A glutamate on a helix of the target, thiamin-phosphate pyrophosphorylase from Bacteroidales, lay in a ring of side chains from the nanobody designed to bind it. All the structures and binding effects described here were computed, and none was measured.

Target sequence: MTNLLFITHRTERYSYFESACMALEGGCKWIQLRMKDAPLEETEAVARRLKPLCKAQSAVLMIDDHVELAKKLRLDGVHLGRHDMPVEQARKVLGAGYIIGGTANTFEDIVRCYRAGADYLASVPFVLPQPNRI

Starting nanobody: DVQLQASGGGSVQAGGSLRLSCVASQNLDDFQMLGWYRQVPGSQRERVALIIDEKINYAGSVEGRFTISRDNAKNSIYLQMNNLKPEDSAVYYCRATNSKIYWGQGTQVTVSS

Predicted starting complex, target first:
């Protein structure tokens, strides 16, 4: 099965939650909950609602940045950007049972992140003025 | 332990209307997603209409002709189908989703030319 990652976003028509639900309806099995500029309380509320839906549909639920929330809610993993908690520290907090994704823009970053315990990495194009976009 | 009972299918000429009903064995507020799907033999089951919280999503092929609604007092979901076309012929299934996915048994809709 193809590993299609859906990163949540809000549109004029759909909330973050609704966008994730539509992705699950379309057959996506990897959901990364990312709620730009949202309060932690709001992010937690959405994650709590998505967890059982992802489980019902055999989908992985990742959260962006919020390592302690991933642990609190027992999500499947976390994705960490350049300015988020370092991968090594997140592995210490979460232990072996969580998926940790990192962000790498250079070969040195790739080596460092995998040595620190990342399970996968994402990168951004060097040519575009769009760092951290997926 | 959750049961969905779909009904209201039948035969109708093109241009006609039908209203499908689906009764759940418990309160509809227990589900985050409610919807109608349809399937023709040999094809995958396809989405017709969804309710996610208060938002409604329709397949493009039925938008403007079909209306999904709910009545929490009756634990019921409805699909009003207007201006029916032969390509709308299918078995229609209601679905409700929370920590599990629940399907109704389906109701046949047949639209003749």
């Amino acid at each position: 099965m193809t590993n299609l990652l859906f990163i949540t976003h809000r549109t004029e028509r759909y909330s973050y939650f609704e966008s994730a639900c539509m992705a699950l309806e379309g057959g996506c099995k990897w959901i990364q909950l990312r709620m730009k500029d949202a309060p932690l309380e709001e992010t937690e509320a959405v994650a709590r609602r998505l967890k059982p839906l992802c489980k019902a549909q055999s989908a992985v639920l990742m959260i962006d940045d919020h390592v302690e929330l991933a642990k609190k809610l027992r999500l499947d993993g976390v994705h960490l950007g350049r300015h988020d908690m370092p991968v090594e520290q997140a592995r210490k907090v979460l232990g072996a049972g969580y998926i940790i994704g990192g962000t790498a823009n250079t070969f040195e970053d790739i080596v460092r992140c995998y040595r620190a315990g990342a399970d996968y990495l994402a990168s951004v194009p060097f040519v575009l003025p769009q760092p951290n976009r997926i | 332990d959750v049961q969905l009972q779909a009904s209201g299918g039948g035969s109708v000429q093109a241009g006609g209307s039908l209203r499908l009903s689906c009764v759940a064995s418990q309160n509809l507020d227990d589900f985050q997603m409610l919807g109608w799907y349809r399937q023709v033999p040999g094809s995958q089951r396809e989405r017709v209409a969804l309710i996610i919280d208060e938002k409604i999503n329709y397949a493009g092929s039925v938008e403007g002709r079909f209306t999904i609604s709910r009545d929490n007092a009756k634990n019921s979901i409805y699909l009003q189908m207007n201006n029916l076309k032969p390509e709308d012929s299918a078995v229609y299934y209601c679905r409700a989703t929370n920590s599990k996915i629940y399907w109704g048994q389906g109701t046949q809709v047949t639209v003749s030319s």

Numbered sequentially along each chain, rather than by an antibody scheme, that glutamate was Glu25. It formed a salt bridge with the nanobody's Arg95, accepted a hydrogen bond from its Tyr37 and rested against its Arg47 and Leu50. Nearby, the binder's Gln32, Met33 and Ile52 covered a hydrophobic patch made of the target's Phe17, Cys21, Met22 and Leu53. In the CDR2 loop, Asp53 and Lys55 formed salt bridges with the target's Arg49 and Glu18, respectively. Each trial mutated the best design so far, called the parent.

Trial 1 made the mutation N57D in CDR2, and predicted affinity stayed about the same. Like the asparagine before it, the aspartate hydrogen-bonded to the target's Tyr14 and lay against its Met22. The two side chains are nearly identical in shape, and the added charge brought no evident benefit, so the parent was kept.

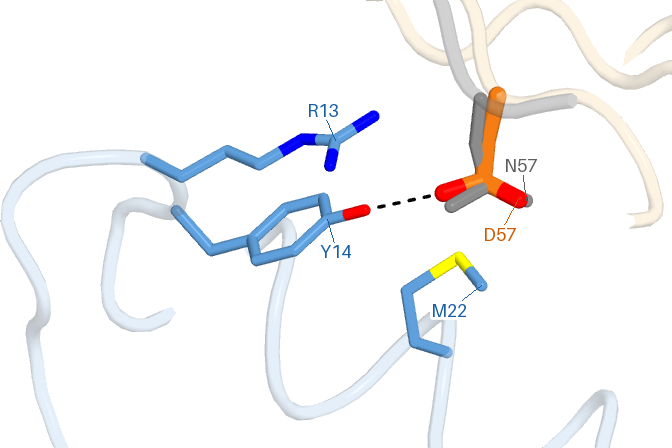
N57D is shown with the old side chain in gray, the new one in orange and the target's Arg13, Tyr14 and Met22 in blue. Each close-up shows one of several predicted models, with close polar atoms joined by dashes; the discussion ignores those that don't recur across predictions.

Trial 2, T97I in CDR3, was predicted to improve binding. Threonine had only grazed the target's Leu53 and Gln57, and isoleucine brushed those residues as well as Ala56. A hydrocarbon side chain may have suited this largely nonpolar stretch of helix better than a hydroxyl, although such light contacts offered only a partial explanation. Ile97 was carried forward.

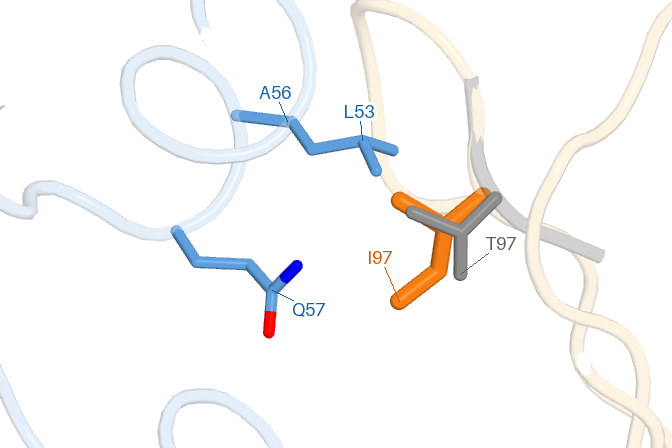
T97I is shown beside the target's Leu53, Ala56 and Gln57.

With R95Y in CDR3, trial 3, predicted affinity fell. Tyrosine still reached the target's Glu25, touching it and donating a hydrogen bond, but the salt bridge was gone. Gains elsewhere, including a hydrogen bond from the binder's Gln32 to the target's Arg49, did not make up the difference. The enclosed carboxylate probably favored a positive partner over a neutral donor, and Arg95 stayed.

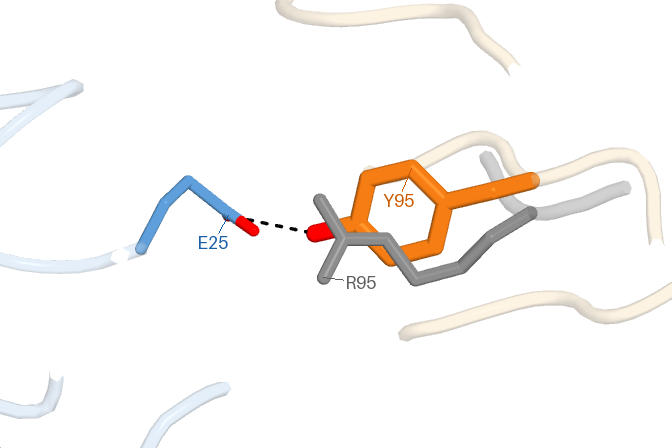
R95Y is shown with the target's Glu25.

Trial 4 combined M33W in CDR1 with L50R in CDR2, and the modelled interaction got much weaker. In the parent, Met33 lay against the target's Cys21 and Leu50 against its Glu25. The variant could not be placed reliably on the target. Both replacements were larger, so crowding was plausible, but neither could be singled out.

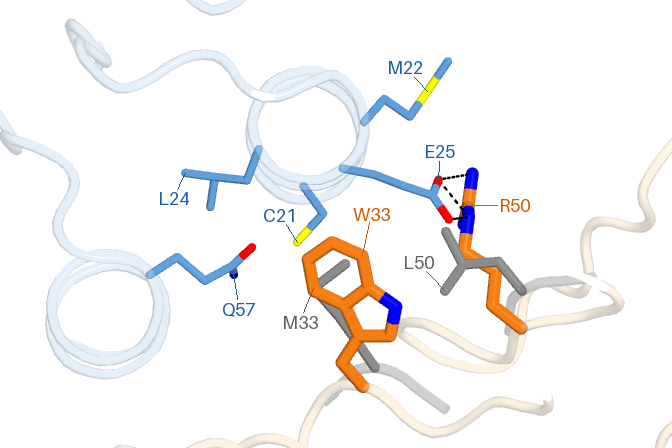
M33W and L50R are shown near the target's Cys21, Met22, Leu24, Glu25 and Gln57.

In trial 5, Q32R in CDR1 and I97L in CDR3 were predicted to diminish binding sharply. Gln32 had rested on the target's Phe17 and Leu53, with Ile97 skimming the same leucine. No dependable binding arrangement emerged for the variant. A positive charge may have been unwelcome on that hydrophobic patch, though the altered branching at position 97 could also have mattered.

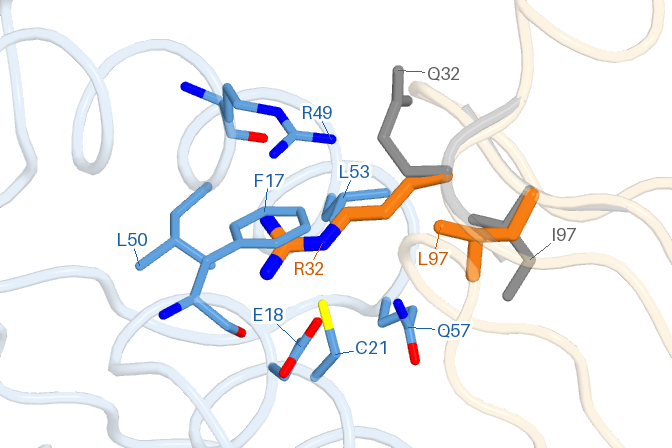
Q32R and I97L, laid onto the parent's pose, are shown with target residues including Phe17, Arg49, Leu53 and Gln57.

Trial 6 paired I56A in CDR2 with I97R in CDR3, and predicted affinity was lower. Both isoleucines had made only glancing contacts. Ala56 now formed a backbone hydrogen bond to the target's Arg13, while Arg97 made a salt bridge to its Glu25 and hydrogen bonds to its Gln57 and Leu53 backbone. However, the binder's Ile52 came away from the target's Met22, and Ile101 from the target's Ala56. Polar groups must shed water to pair up, and the new bonds may not have repaid both that cost and the lost packing.

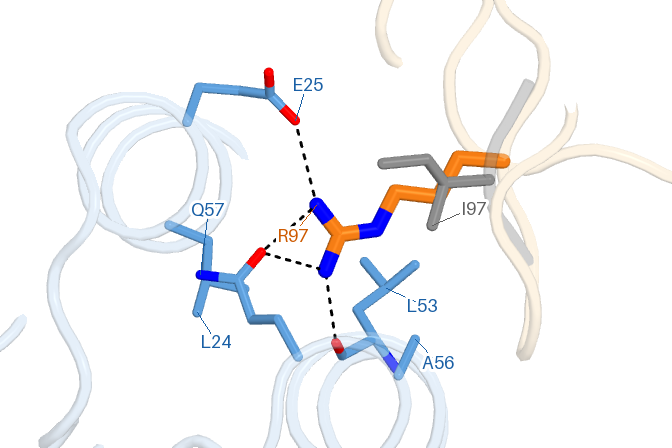
I97R is shown among the target's Leu24, Glu25, Leu53, Ala56 and Gln57.

Trial 7, D53L in CDR2 with I101F in CDR3, was predicted to impair binding severely. Asp53 had sat close to the like charge of the target's Glu18, but it had also supplied the salt bridge to Arg49, which leucine cannot form. Phenylalanine added bulk where Ile101 had met the target's Ala56 and Gln57. The variant's placement was too uncertain to show which change mattered.

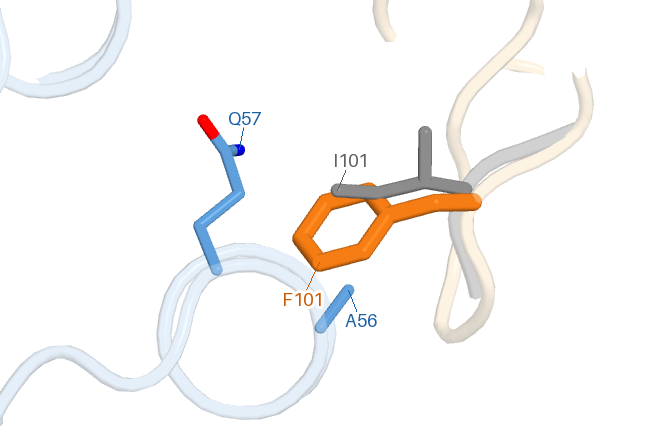
I101F, laid onto the parent's pose, is shown beside the target's Ala56 and Gln57.

Trial 8 introduced L50T in CDR2 and S99I in CDR3, and predicted affinity fell steeply. Threonine shortened the side chain that had leaned on the target's Glu25, while isoleucine enlarged one that had just reached its Pro52 and Ala56. There was no trustworthy complex from which to read new contacts, and the parent remained the T97I design.

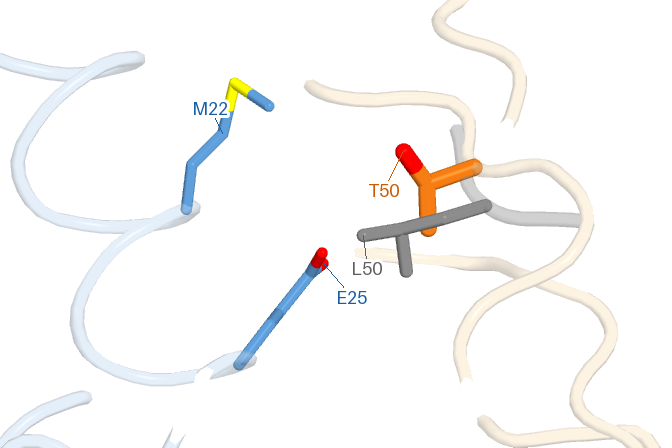
L50T is shown with the target's Met22 and Glu25.

Trial 9 brought together Q32L in CDR1 and S99D in CDR3, and was predicted to boost binding. Leu32 kept glutamine's contact with the target's Leu53 but not with Phe17. Asp99 settled against the target's Pro52, which serine had only grazed, while Ile101 lost its contact with the target's Gln57. Either leucine meeting leucine or the closer fit of CDR3 could have helped. Both mutations passed into the new parent.

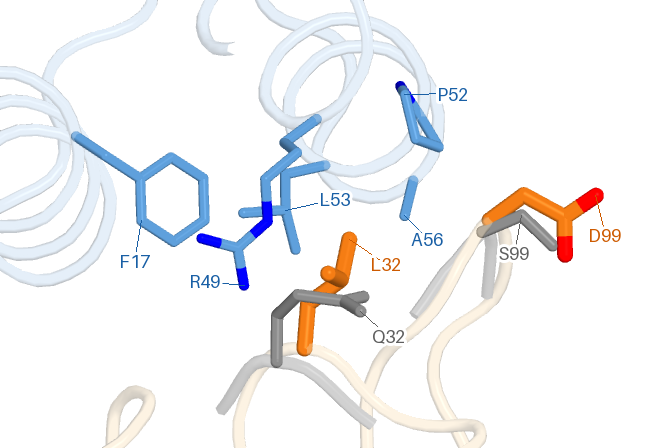
Q32L and S99D are shown with the target's Phe17, Arg49, Pro52, Leu53 and Ala56.

With L32R in CDR1 and I101L in CDR3, trial 10, predicted affinity was far lower. The parent's Leu32 and Ile101 had made nonpolar contacts with the target's Leu53 and Ala56, respectively, whereas the variant found no well-defined position. The result echoed trial 5 and cast suspicion on arginine at position 32, although another mutation accompanied it each time.

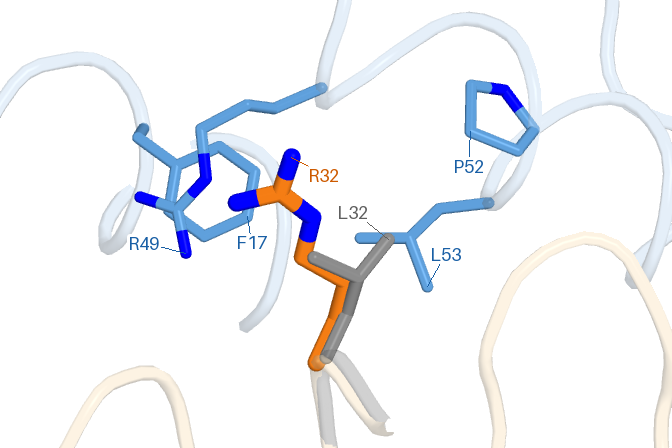
L32R, laid onto the parent's pose, is shown near the target's Phe17, Arg49, Pro52 and Leu53.

Trial 11 tested L32Q with N57D, and the modelled interaction was essentially unchanged. The restored glutamine still touched the target's Leu53 and added a hydrogen bond to its Arg49. Asp57 made a hydrogen bond to the target's Tyr14, which Asn57 lacked in this parent. Position 32 thus seemed to accept either glutamine or leucine, unless the two mutations had offset each other. Neither change was kept.

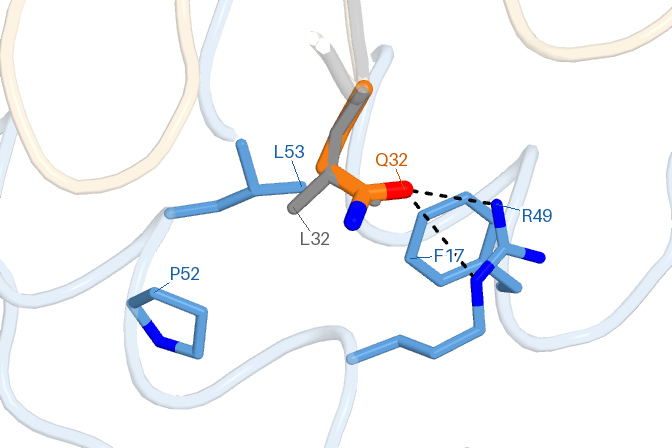
L32Q is shown with the target's Phe17, Arg49, Pro52 and Leu53.

In trial 12, L34I in CDR1 and D99S in CDR3 were predicted to impair binding greatly. Going back to serine loosened the contact with the target's Pro52, and the binder's Ile52 lost touch with the target's Met22. Position 34 had no consistent contact before or after, so any effect there was presumably indirect, through the nanobody's own structure. The result suggested a role for Asp99 without isolating it.

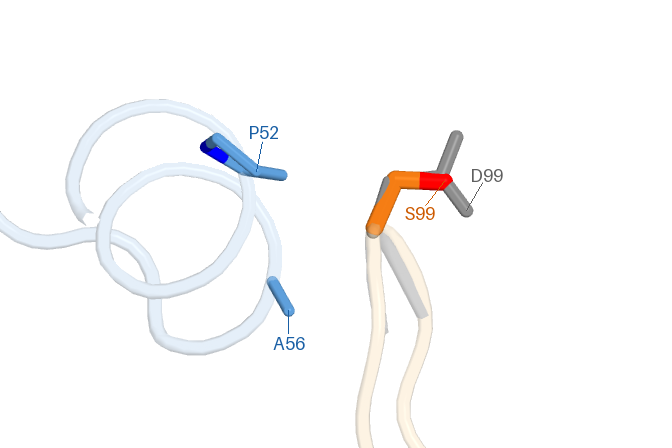
D99S is shown beside the target's Pro52 and Ala56.

Trial 13 made D53T in CDR2 and D99H in CDR3, and predicted affinity fell a long way. The first mutation removed the charged partner of the target's Arg49, and the second put a ring where aspartate had met its Pro52. Either could have been costly, but the variant's binding geometry was too uncertain to interpret.

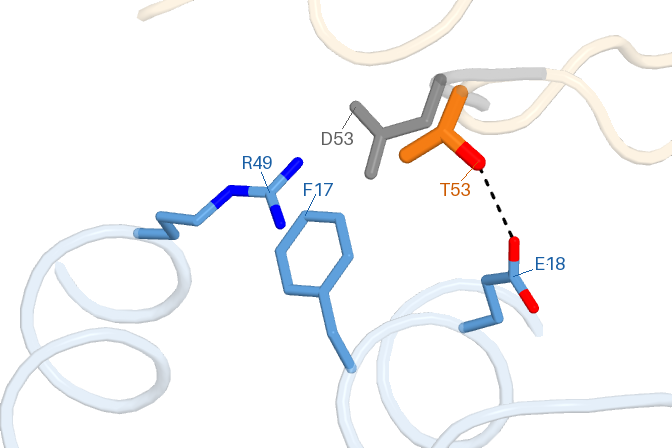
D53T is shown with the target's Phe17, Glu18 and Arg49.

Trial 14 tried L50F alone in CDR2, and the modelled interaction became far weaker. Phenylalanine kept leucine's contact with the target's Glu25 and also reached its Met22, so lost contacts did not explain the result. One possibility was that the broad, rigid ring fitted poorly among the side chains gathered around the glutamate.

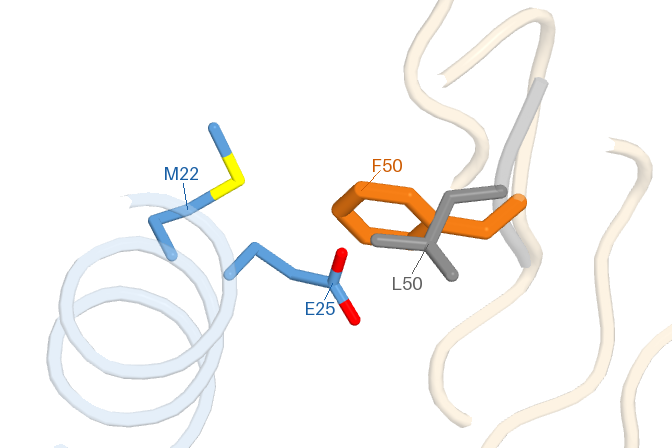
L50F is shown next to the target's Met22 and Glu25.

Trial 15, L50G in CDR2 with K100Y in CDR3, was predicted to diminish binding drastically. Glycine removed the side chain that had lain against the target's Glu25, and tyrosine replaced a lysine that scarcely reached its Ala56. No convincing complex resulted. A gap at position 50 was a reasonable suspect, though K100Y could not be cleared.

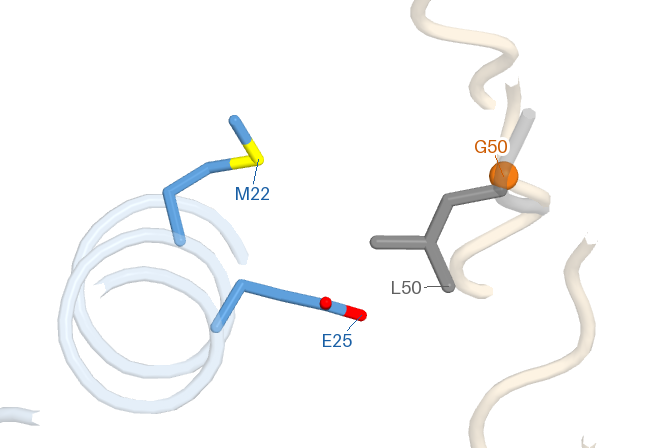
L50G is shown with the target's Met22 and Glu25.

Trial 16 changed neighbors in CDR2 with I56R and N57D, and predicted affinity rose. Neither isoleucine nor arginine at position 56 held a lasting contact with the target. Asp57 stayed against the target's Met22 and gained the hydrogen bond to its Tyr14. Elsewhere, Leu32 met the target's Arg49, and Asp53 was no longer close to its Glu18, although Lys55 approached the like charge of the target's Arg13 and Ile52 left its Met22. N57D had brought no gain in earlier settings, so Arg56 may have helped indirectly, but it was never tested alone. Both mutations joined the parent.

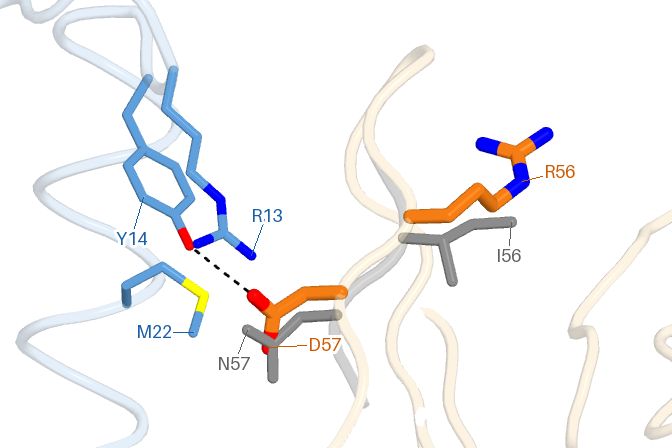
I56R and N57D are shown near the target's Arg13, Tyr14 and Met22.

With L50S in CDR2, trial 17, predicted affinity was much lower. Leucine had been nestled against the target's Met22 and Glu25, and serine offered a hydrogen bond to the glutamate instead. The binder's Arg47 also gained a salt bridge to Glu25, while Leu32 lost contact with the target's Arg49. Polar bonds apparently could not replace leucine's packing. Taken with the other substitutions here, this suggested a space suited to a medium-sized aliphatic side chain.

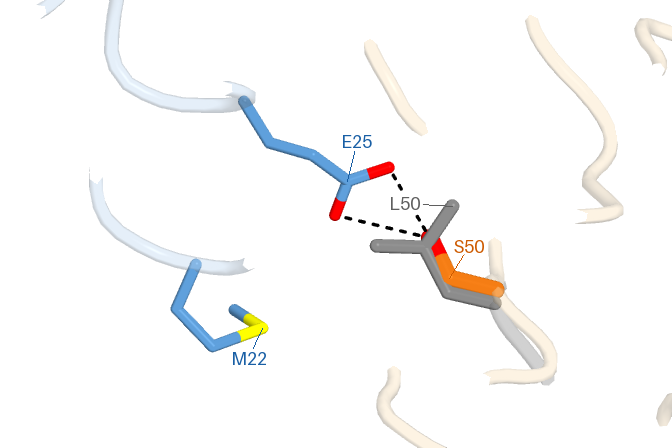
L50S is shown beside the target's Met22 and Glu25.

Trial 18, D99Y in CDR3, was predicted to impair binding heavily, and the parent was retained. Tyrosine lay against the target's Pro52 just as aspartate had, so the contacts left the loss unexplained. Aspartate's small size, its charge or its influence on the loop's shape may have mattered more than simply touching the proline.

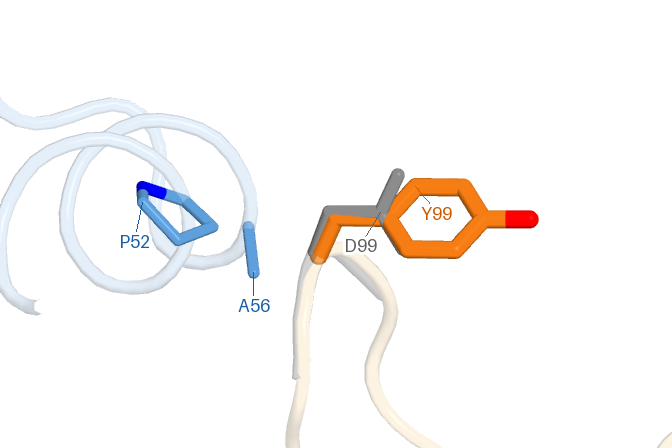
D99Y is shown with the target's Pro52 and Ala56.

The best design overall came from trial 16 and carried Q32L, I56R, N57D, T97I and S99D. Its predicted binding was far better than that of the starting nanobody, and its interface was modelled with confidence.

Final nanobody: DVQLQASGGGSVQAGGSLRLSCVASQNLDDFLMLGWYRQVPGSQRERVALIIDEKRDYAGSVEGRFTISRDNAKNSIYLQMNNLKPEDSAVYYCRAINDKIYWGQGTQVTVSS

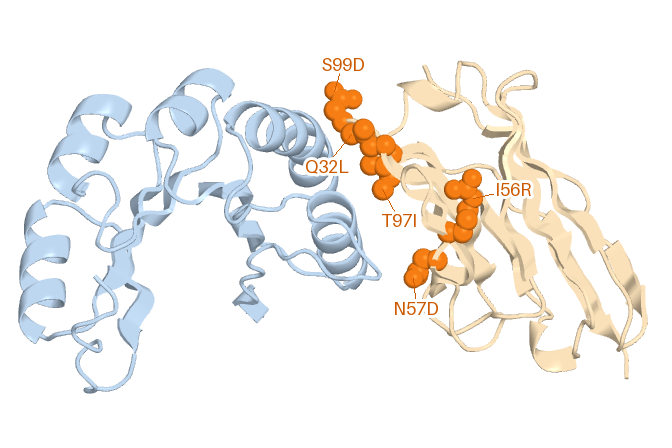
The whole final complex is shown with the target in pale blue, the binder in pale orange and the side chains that differ from the start as orange spheres.

Around the target's Glu25, the predictions favored a binder that supplied both charge and close packing: a salt bridge from Arg95 and a leucine at position 50, alongside the unmutated Tyr37 and Arg47. Leu50 gave the clearest lesson, since phenylalanine and serine each caused a large predicted loss, as did every pair of mutations that replaced it.

Across the target's helices, the favored design used nonpolar side chains. Leu32, Met33, Ile52 and Ile97 covered the target's Phe17, Cys21 and Leu53, and Ile101 met its Ala56, with glutamine apparently also acceptable at position 32. Aspartates completed the interface, at position 53 for the target's Arg49, at 57 for its Tyr14 and at 99 against its Pro52. Lys55 lay along the target's Tyr14 and Glu18, and Asp57 brought a predicted gain only in company with Arg56.

The predictions argued against trading Arg95 for a neutral tyrosine, resizing Leu50 or placing an aromatic ring at position 99. With less certainty, because the mutations came in pairs, they also disfavored arginine at position 32 and the loss of Asp53. Extra hydrogen bonds and salt bridges did not raise predicted affinity in the variants that gained them through Arg97 or Ser50, both of which gave up nonpolar packing in exchange.